# Tuning an antibody Fv against a phage gp6-like connector protein

The starting design was an antibody Fv that lay across a mostly helical face of its target, the phage gp6-like head-tail connector protein from Lactobacillales. Every structure here, and every verdict on binding, came from computation rather than measurement.

Target sequence: MVILDSIKKSMRIDHTIDDDFIQQLIDTAGEYIKSAIDSSATDKDMDNYQQFDLAVSLLTQHWYLNRQEASSERIPVTVQALVQQMRGAYYANH

Starting design: VH: QVQLVQSGAEVKKPGASVKVSCKASGYNIKYSTMNWMRQAPGQGLEWMGWILKVVDEAKYADKFQGRVTFTLDTSISTAYMELSRLRSDDTAVYYCARLPTMYNPKVSYWGQGTLVTVSS VL: DVVMTQSPLSLPVTLGQPASISCRSSQSLVRSDGTNALHWYLQKPGQSPQLLIYKASNRASGVPDRFSGSGSGTDFTLKISRVEAEDVGVYYCMQSLQLPYTFGQGTKLEIK

Predicted complex (target, then binder):
């Protein structure tokens, strides 16, 4: 499970100014990646995928680092690849 | 202080469309799901779907797929729900809301509701 | 879709007496961290729903301690230890485990 302090450490953030915003990004990244695998996927399904926490972390960092961009963007290629791996595993077992 | 303020009540005829607005303050709506629910008179709550603007994606409950569209304008912090081909059984109070999530299950912020009445 | 079933649907209660509302789901609501994706709302007359209990047993901010939630898996209970006049309204359980999110039918609590 991705936690705020872990994300801040990864981005070398040593202040608290953006804590609420980063937490919002973590929340949203988790919900987005789960739904991107399948709309019926649950967070219990995510326990079977080592890539889930990595994908959430990478997407959160991507959104934080690009927070000044006006338009919506494609998610990073690495996150797309992780989602596709998890989709493959999901449908192999469902 | 998160707050969601919705547009006023509407009266529509069958076959028309309605667009309900939801203005958010206290957070950045680009980076959060915005959910829509409705409640017919004397009945329970029904989830219609959500929009996530940062990726330009919406999820719709199957019942509303094809009739409902969610949009969001980040420049004025406002989400919209448009329901087309209205029927009398679409008469309901419509709510926008932030709902509990996997990483933040205590989140709950609801608009005040918008009554949409569909009658001939 | 996860079907949420509440009982009773109508609950007349004498002021100061306890009240209990049951919610049952068509599948387990257990999340990856062992908690349940089950929440309780109160909709007071003329108001939007307000969160009472999240993750089955945790009181939301500002909710009096006379409200408590319990249960796990598919069977959940909301209890009010002593009903007060301000508790009147319709109580809903909601699951947030998977899409579409679904609500119970509601339980209307009234004072006798």
């Amino acid at each position: 499970m991705v936690i705020l302090d872990s994300i801040k450490k990864s981005m070398r953030i040593d202040h608290t100014i953006d804590d609420d915003f980063i937490q919002q990004l973590i929340d949203t990244a988790g919900e987005y990646i789960k739904s991107a695998i399948d709309s019926s996927a649950t967070d219990k399904d995510m326990d079977n995928y080592q890539q889930f926490d990595l994908a959430v972390s990478l997407l959160t960092q991507h959104w934080y680092l690009n927070r000044q961009e006006a338009s919506s963007e494609r998610i990073p290629v690495t996150v797309q690849a992780l989602v596709q791996q998890m989709r493959g595993a999901y449908y192999a077992n469902h | 202080q998160v707050q969601l303020v919705q547009s006023g009540a509407e009266v529509k005829k069958p076959g028309a469309s309605v667009k309900v607005s939801c203005k958010a303050s206290g957070y950045n709506i680009k980076y959060s799901t915005m959910n829509w629910m409705r409640q017919a008179p004397g009945q329970g709550l029904e989830w219609m779907g959500w929009i996530l603007k940062v990726v330009d994606e919406a999820k719709y409950a199957d019942k509303f797929q094809g009739r409902v569209t969610f949009t969001l304008d980040t420049s004025i912090s406002t989400a919209y729900m448009e329901l087309s081909r209205l029927r009398s059984d679409d008469t309901a109070v419509y709510y926008c809301a932030r709902l509990p999530t996997m990483y933040n299950p205590k989140v709950s912020y609801w608009g005040q509701g918008t009554l949409v009445t569909v009658s001939s | 879709d996860v079907v949420m079933t509440q009982s009773p649907l109508s609950l007349p209660v004498t002021l100061g007496q306890p009240a209990s509302i049951s919610c049952r789901s068509s599948q387990s609501l257990v999340r990856s961290d062992g908690t349940n994706a089950l929440h309780w709302y109160l909709q007071k007359p003329g108001q939007s729903p307000q969160l009472l209990i999240y993750k089955a047993s945790n009181r939301a901010s500002g909710v009096p301690d006379r409200f408590s939630g319990s249960g796990s898996g598919t069977d959940f209970t909301l209890k009010i230890s002593r009903v007060e006049a301000e508790d009147v309204g319709v109580y809903y359980c909601m699951q947030s485990l998977q899409l579409p999110y679904t609500f119970g039918q509601g339980t209307k609590l009234e004072i006798k």

Binder residues carry H: or L: for the heavy or light chain, and target residues have no prefix. Numbering runs sequentially along each chain, without an antibody numbering scheme.

In CDR-H1, H:Tyr31 rested against Phe21, Leu25 and Trp63, while CDR-H2 covered Thr28 and Tyr32. CDR-H3 placed H:Met102 against Gly30, Lys34, Asp43 and Phe52, and H:Tyr103 by Ile26 and the target's N-terminus. The light chain met the stretch from Ser39 to Asp43.

Each design below was made from, and compared with, the parent sequence, meaning the best one up to that point.

## CDR-H1 and the patch around Trp63

H:Tyr31Gly made the Fv far less likely to bind, by the model. The tyrosine ring had covered Phe21, Leu25 and Trp63, and with glycine the binder could not be placed reliably. Removing the side chain probably uncovered this hydrophobic patch and may also have loosened the loop.

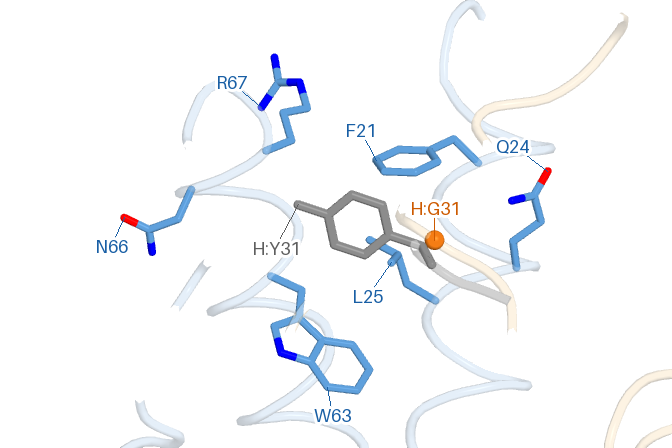
H:Tyr31Gly, with the old side chain in gray, the new residue in orange and target residues, including Phe21, Leu25 and Trp63, in blue. Only one of the repeated predictions is pictured each time, with dashes for its possible hydrogen bonds; a bond that most other predictions lack is treated as absent in the text.

H:Tyr31Phe with L:Ala37Asp gave a predicted gain. Phenylalanine kept the hydrophobic contacts and the backbone hydrogen bonds to Gln24 and Thr28, and also reached Arg67 and Ser72. A ring with no hydroxyl to satisfy may settle more easily here. In CDR-L1, where alanine had made no lasting contact, L:Asp37 met Asp43 despite their like charges, and L:Arg31 lost its salt bridge to that residue. Neither substitution can be credited alone, and both entered the parent sequence.

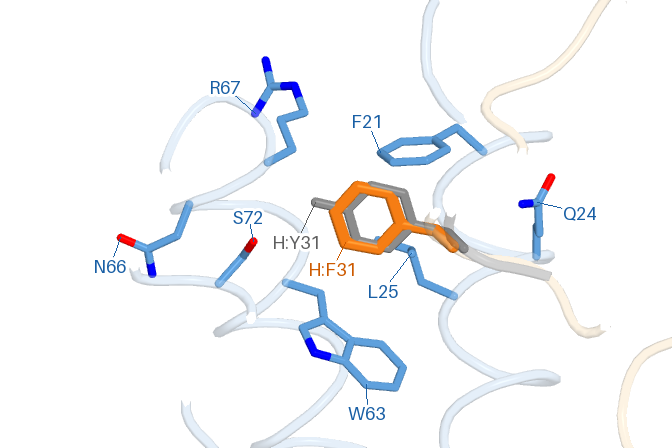
H:Tyr31Phe among Phe21, Leu25, Trp63, Arg67 and Ser72.

## CDR-H3 beside Ile26 and Phe52

A predicted loss followed from H:Lys30Gln with H:Tyr103Arg. Glutamine gave up the lysine's hydrogen bond to Ser72 and salt bridge to Glu73. Arginine replaced the tyrosine's hydrogen bond to Asp53 with a salt bridge, but no longer touched Val2, Gly30 or Val56. Either substitution could have been responsible, and neither was kept.

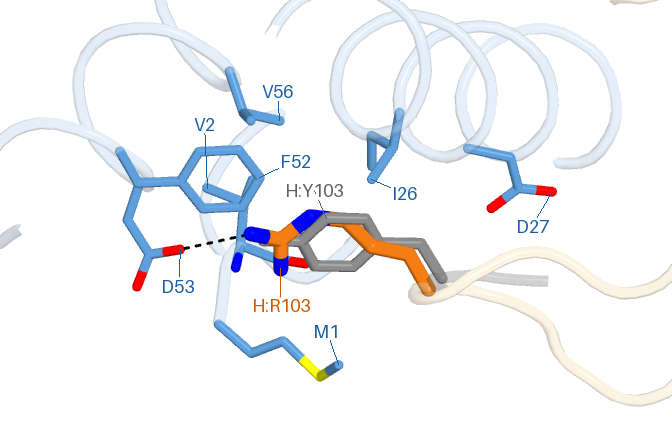
H:Tyr103Arg beside Ile26, Phe52, Asp53 and Val56.

Combining H:Arg98Lys and H:Tyr103Trp brought a large predicted loss. The binder adopted a different pose, in which H:Lys98 paired with Glu31, whereas the arginine had only grazed Gln24. Tryptophan still reached Phe52 and Val56 but lacked the bond to Asp53. Its larger ring may fit poorly, though the changed pose makes the cause hard to assign.

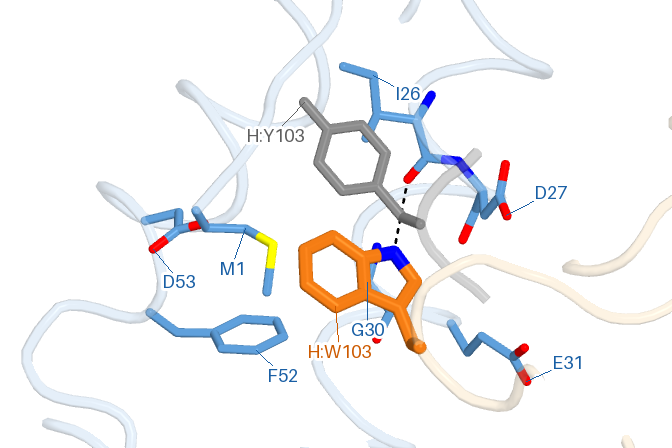
H:Tyr103Trp near Ile26, Glu31, Phe52 and Asp53, with the old binder laid onto the new pose.

## CDR-L1, CDR-L3 and CDR-H1

With L:Ser32Gly, the model rated the Fv more likely to bind. Serine had leaned on Asp47 and hydrogen-bonded to it through both side chain and backbone, and glycine retained only the backbone bond. Next door, L:Arg31 gained a hydrogen bond to the Asp43 backbone, so glycine's flexibility may have let CDR-L1 seat itself better. The substitution was carried forward.

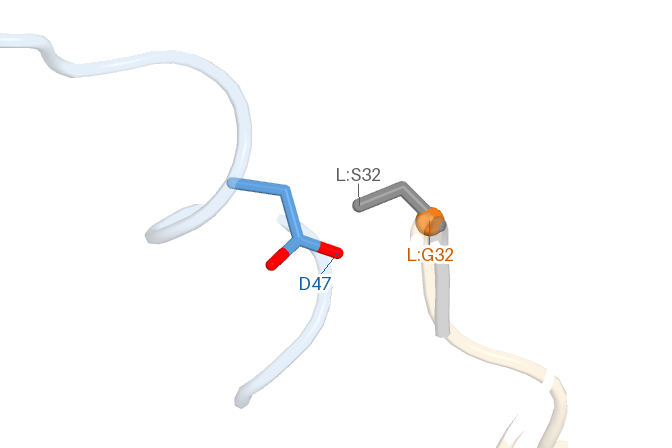
L:Ser32Gly next to Asp47.

The reversion H:Phe31Tyr, made together with L:Leu99Thr, produced a large predicted loss. The pose shifted, and the ring left the Trp63 patch for Leu82. In CDR-L3, threonine lost the leucine's faint contact with Ser39. Tyrosine had occupied the patch in the starting design, so its hydroxyl alone is not a sufficient explanation.

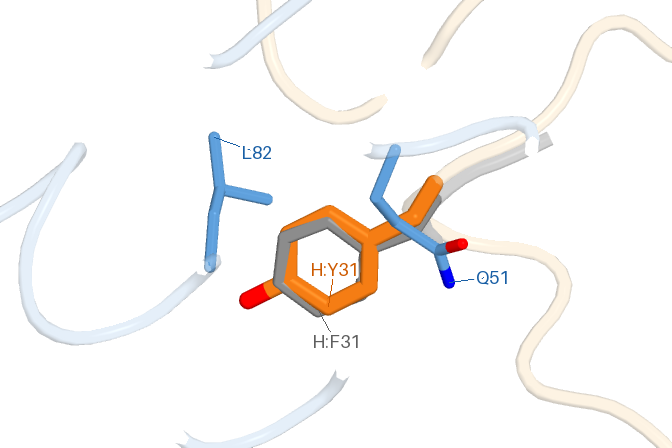
H:Phe31Tyr with Gln51 and Leu82, the old binder superimposed on the new pose.

H:Ser32Tyr plus H:Thr33Asn left the design much less likely to bind, by the model. The small serine had sat against Gln24, while tyrosine only skimmed Gln24, Asp27 and Thr28. Asparagine, like the threonine before it, hardly engaged the target. The added bulk may have displaced CDR-H1, since H:Lys30 changed partners and H:Phe31 lost Arg67.

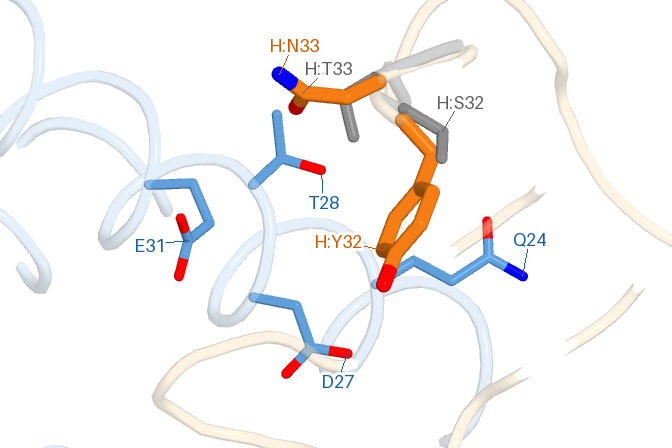
H:Ser32Tyr and H:Thr33Asn facing Gln24, Asp27, Thr28 and Glu31.

## CDR-H2, CDR-H3 and their light-chain neighbors

Pairing H:Leu52Ile with H:Met102Tyr yielded a predicted gain. Isoleucine touched Thr28 and Tyr32, just as leucine had. H:Tyr102 preserved the backbone bond to Glu31 and the contacts with Asp43 and Phe52, exchanged Lys34 for Met46, and added a hydrogen bond to Asp47. A ring tipped with a hydroxyl plausibly suits this hydrophobic spot with its acidic rim, although the substitutions were not tested separately. Both joined the parent sequence.

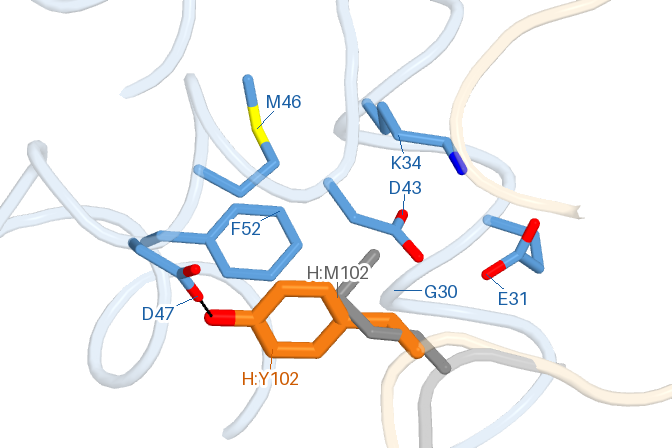
H:Met102Tyr among Glu31, Asp43, Met46, Asp47 and Phe52.

H:Arg98Ile and L:Val30Glu together left predicted binding about the same. Isoleucine gave up only a marginal contact with Gln24. Glutamate stayed at the fringe of Lys44, as valine had, and formed no salt bridge despite the opposite charge. The parent sequence stood.

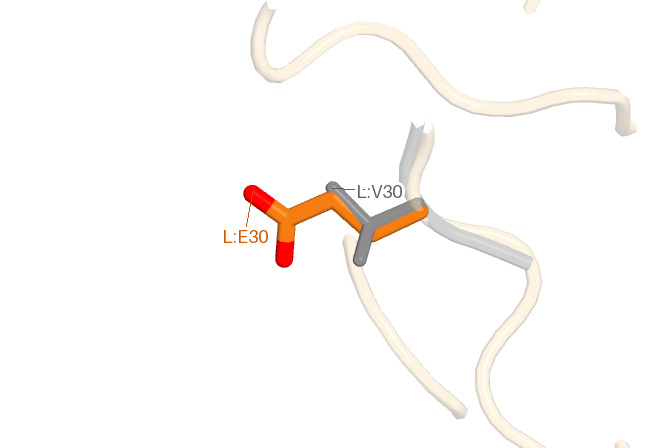
L:Val30Glu, with no target residue near enough to be drawn.

For H:Tyr102Asn with H:Tyr103Arg, the predicted loss was large. Asparagine touched only Asp43, abandoning Met46, Phe52 and the bonds to Glu31 and Asp47. Arginine formed a salt bridge with Asp43, but came close to the positive Lys34 and lost Ile3, Val56 and Asp53. A new charge pair apparently could not make up for the missing rings.

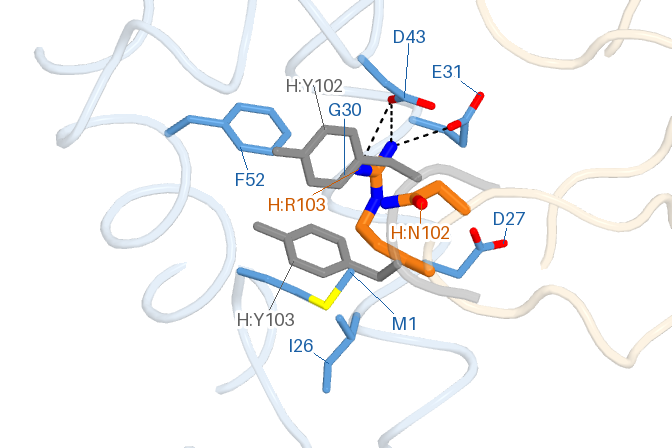
H:Tyr102Asn and H:Tyr103Arg near Ile26, Glu31, Asp43 and Phe52.

The design carrying H:Val55Tyr and H:Tyr103Trp was far less likely to bind, by the model. Valine had touched just Tyr32, and H:Tyr55 added Leu59, Trp63 and Glu73 through Ile75, with a hydrogen bond to Trp63. Tryptophan, however, lost Ile3, Val56 and the Asp53 bond, while H:Tyr102 lost its backbone bond to Glu31. Disturbing CDR-H3 may have outweighed the wider CDR-H2 footprint, if that footprint helped at all.

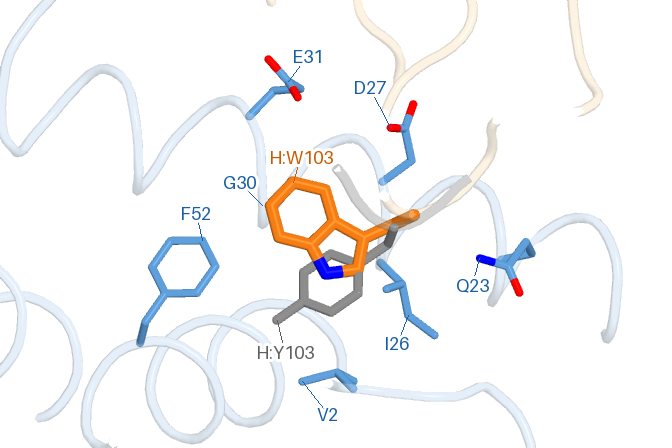
H:Tyr103Trp against Gln23, Ile26, Asp27, Glu31 and Phe52.

The prediction scarcely moved with H:Thr101Tyr and L:Tyr101His. The new heavy-chain tyrosine touched Asp27 and Glu31, as threonine had, so its extra size found no new partner. The light-chain histidine dropped a hydrogen bond to Glu31, perhaps offset by H:Trp50 and H:Ile52 closing in on that residue. Neither substitution was adopted.

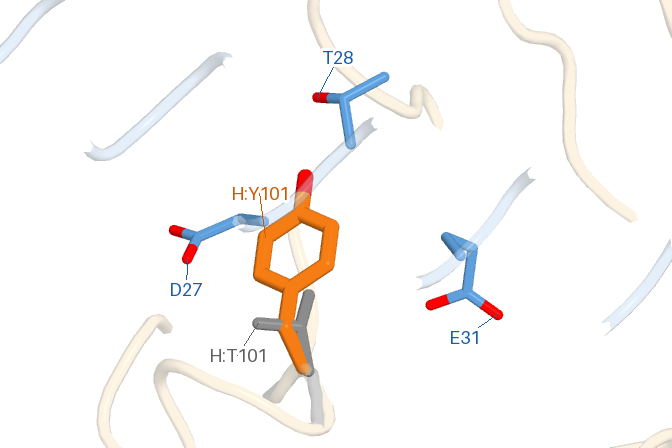
H:Thr101Tyr over Asp27, Thr28 and Glu31.

## The Trp63, Phe52 and Asp43 surfaces

H:Phe31Ile with H:Val54Asn caused a large predicted loss. Isoleucine still met Phe21 and Leu25 but fell short of Trp63, Arg67 and Ser72. Asparagine put a polar amide beside Trp63 and lost the valine's contact with Glu73, and the H:Lys30 salt bridge to Glu73 went too. This suggests the patch needs the reach of a flat ring, though H:Asn54 may share the blame.

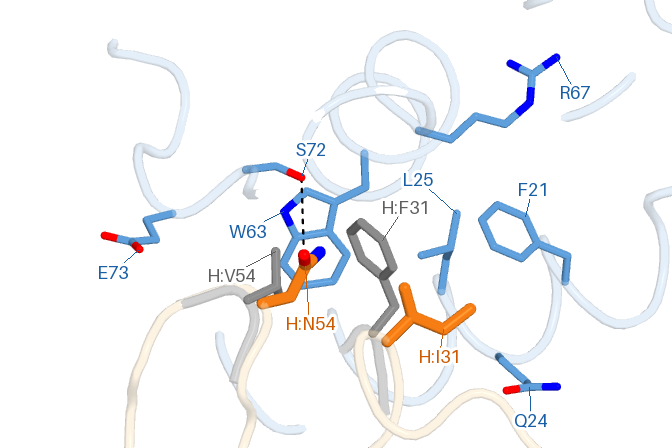
H:Phe31Ile and H:Val54Asn with Phe21, Leu25, Trp63 and Glu73.

After H:Tyr27Phe and H:Tyr103Lys, the model found binding much less likely. Phenylalanine loosened the contact with Gln24. Lysine made a salt bridge to Asp53 but kept only Ile26 of the tyrosine's nonpolar partners. As with arginine, a flexible cation seemed a poor replacement for the ring.

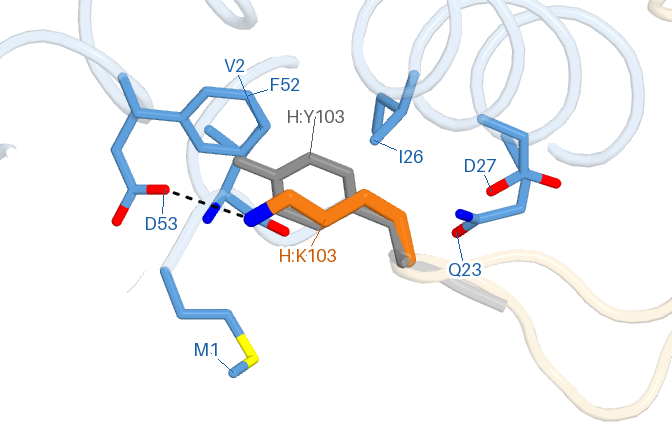
H:Tyr103Lys near Ile26, Phe52 and Asp53.

On its own, L:Arg31Asp led to a large predicted loss. In the parent sequence, this arginine formed salt bridges with Asp43 and Asp47. Aspartate removed both and set a negative charge beside Asp43, with L:Asp37 already close by. Attraction turning into repulsion is the likeliest reason.

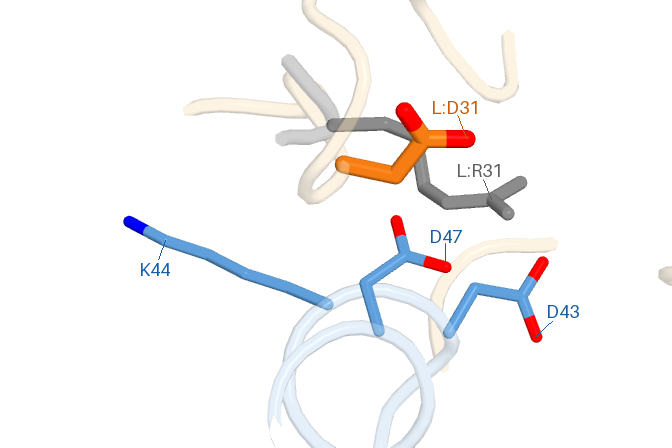
L:Arg31Asp opposite Asp43, Lys44 and Asp47.

## Around Tyr32, Ser35 and Glu73

H:Glu57Val with H:Thr101Gly was about as likely to bind as the parent sequence, by the model. Valine took over the glutamate's contact with Tyr32, suggesting that no charge was needed there. Glycine let go of Asp27 and Glu31, but H:Trp50 gained a hydrogen bond to Glu31 and may have compensated. The pair was not carried forward.

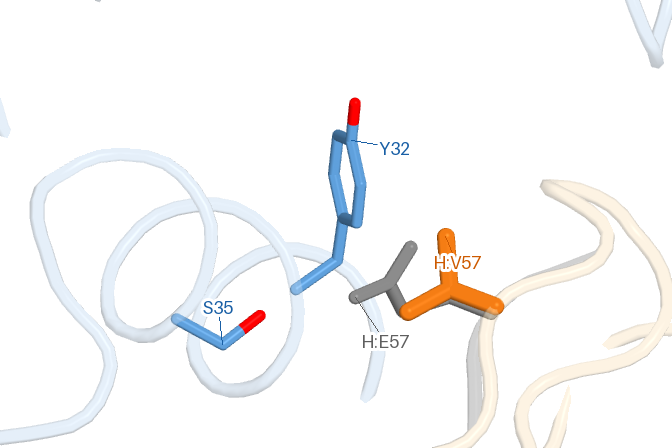
H:Glu57Val beside Tyr32 and Ser35.

H:Lys59His made no appreciable difference to predicted binding. A hydrogen bond to Ser35 gave way to a contact with Ser39. The bond may have been worth little, as is common where water competes for polar groups, and the parent sequence kept its lysine.

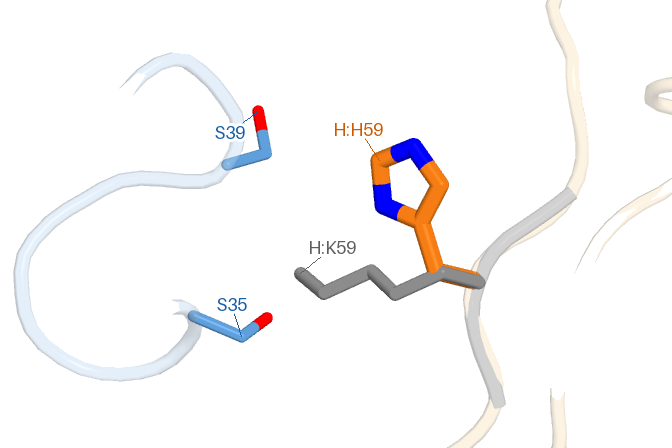
H:Lys59His with Ser35 and Ser39.

H:Lys30Arg and L:Val30Ser came out roughly neutral in the prediction. Arginine preserved the Ser72 hydrogen bond and Glu73 salt bridge and added a bond to the Arg67 backbone, so either long cation seemed to serve. Serine, like valine, merely brushed Lys44. Neither was retained.

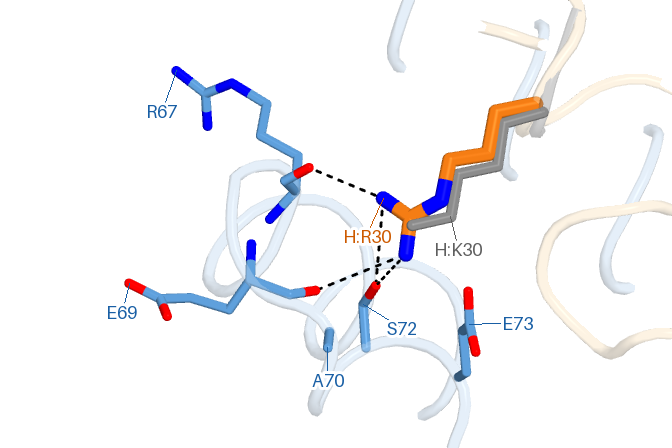
H:Lys30Arg among Arg67, Ser72 and Glu73.

## What this target wants from a binder

The best design overall carried H:Tyr31Phe, H:Leu52Ile, H:Met102Tyr, L:Ser32Gly and L:Ala37Asp. By the model, it was far more likely to bind than the starting design, and its interface was predicted with confidence.

Final design: VH: QVQLVQSGAEVKKPGASVKVSCKASGYNIKFSTMNWMRQAPGQGLEWMGWIIKVVDEAKYADKFQGRVTFTLDTSISTAYMELSRLRSDDTAVYYCARLPTYYNPKVSYWGQGTLVTVSS VL: DVVMTQSPLSLPVTLGQPASISCRSSQSLVRGDGTNDLHWYLQKPGQSPQLLIYKASNRASGVPDRFSGSGSGTDFTLKISRVEAEDVGVYYCMQSLQLPYTFGQGTKLEIK

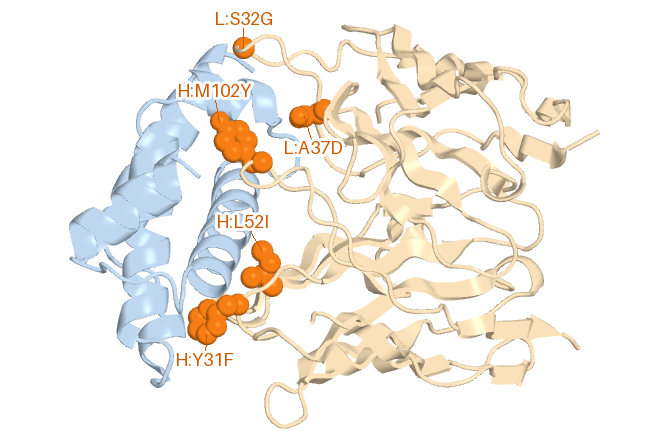
The whole final complex, with the target in pale blue, the binder in pale orange and the side chains that differ from the start as orange spheres.

The predictions favored aromatic rings on the target's hydrophobic patches. H:Phe31 covered Phe21, Leu25 and Trp63. H:Tyr102 lay against Met46 and Phe52 while bonding to Asp47, and H:Tyr103 lay against Ile26, Phe52 and Val56 while bonding to Asp53. Every design with arginine, lysine or tryptophan in place of H:Tyr103 was a predicted loss, though each also carried a second substitution.

Around those rings, the predictions favored positive side chains facing the target's acids: L:Arg31 at Asp43 and Asp47, and H:Lys30 or an arginine at Glu73. Small residues appeared to suit the neighboring loop positions, clearly for L:Gly32 and more tentatively for H:Ser32. H:Glu57, H:Lys59, H:Thr101, L:Val30 and L:Tyr101 tolerated the substitutions tried.

By these predictions, the things to avoid are removing the ring from the Trp63 patch, crowding CDR-H1 near Gln24, trading a CDR-H3 tyrosine for a salt bridge or a bulkier ring, and reversing the charge of L:Arg31.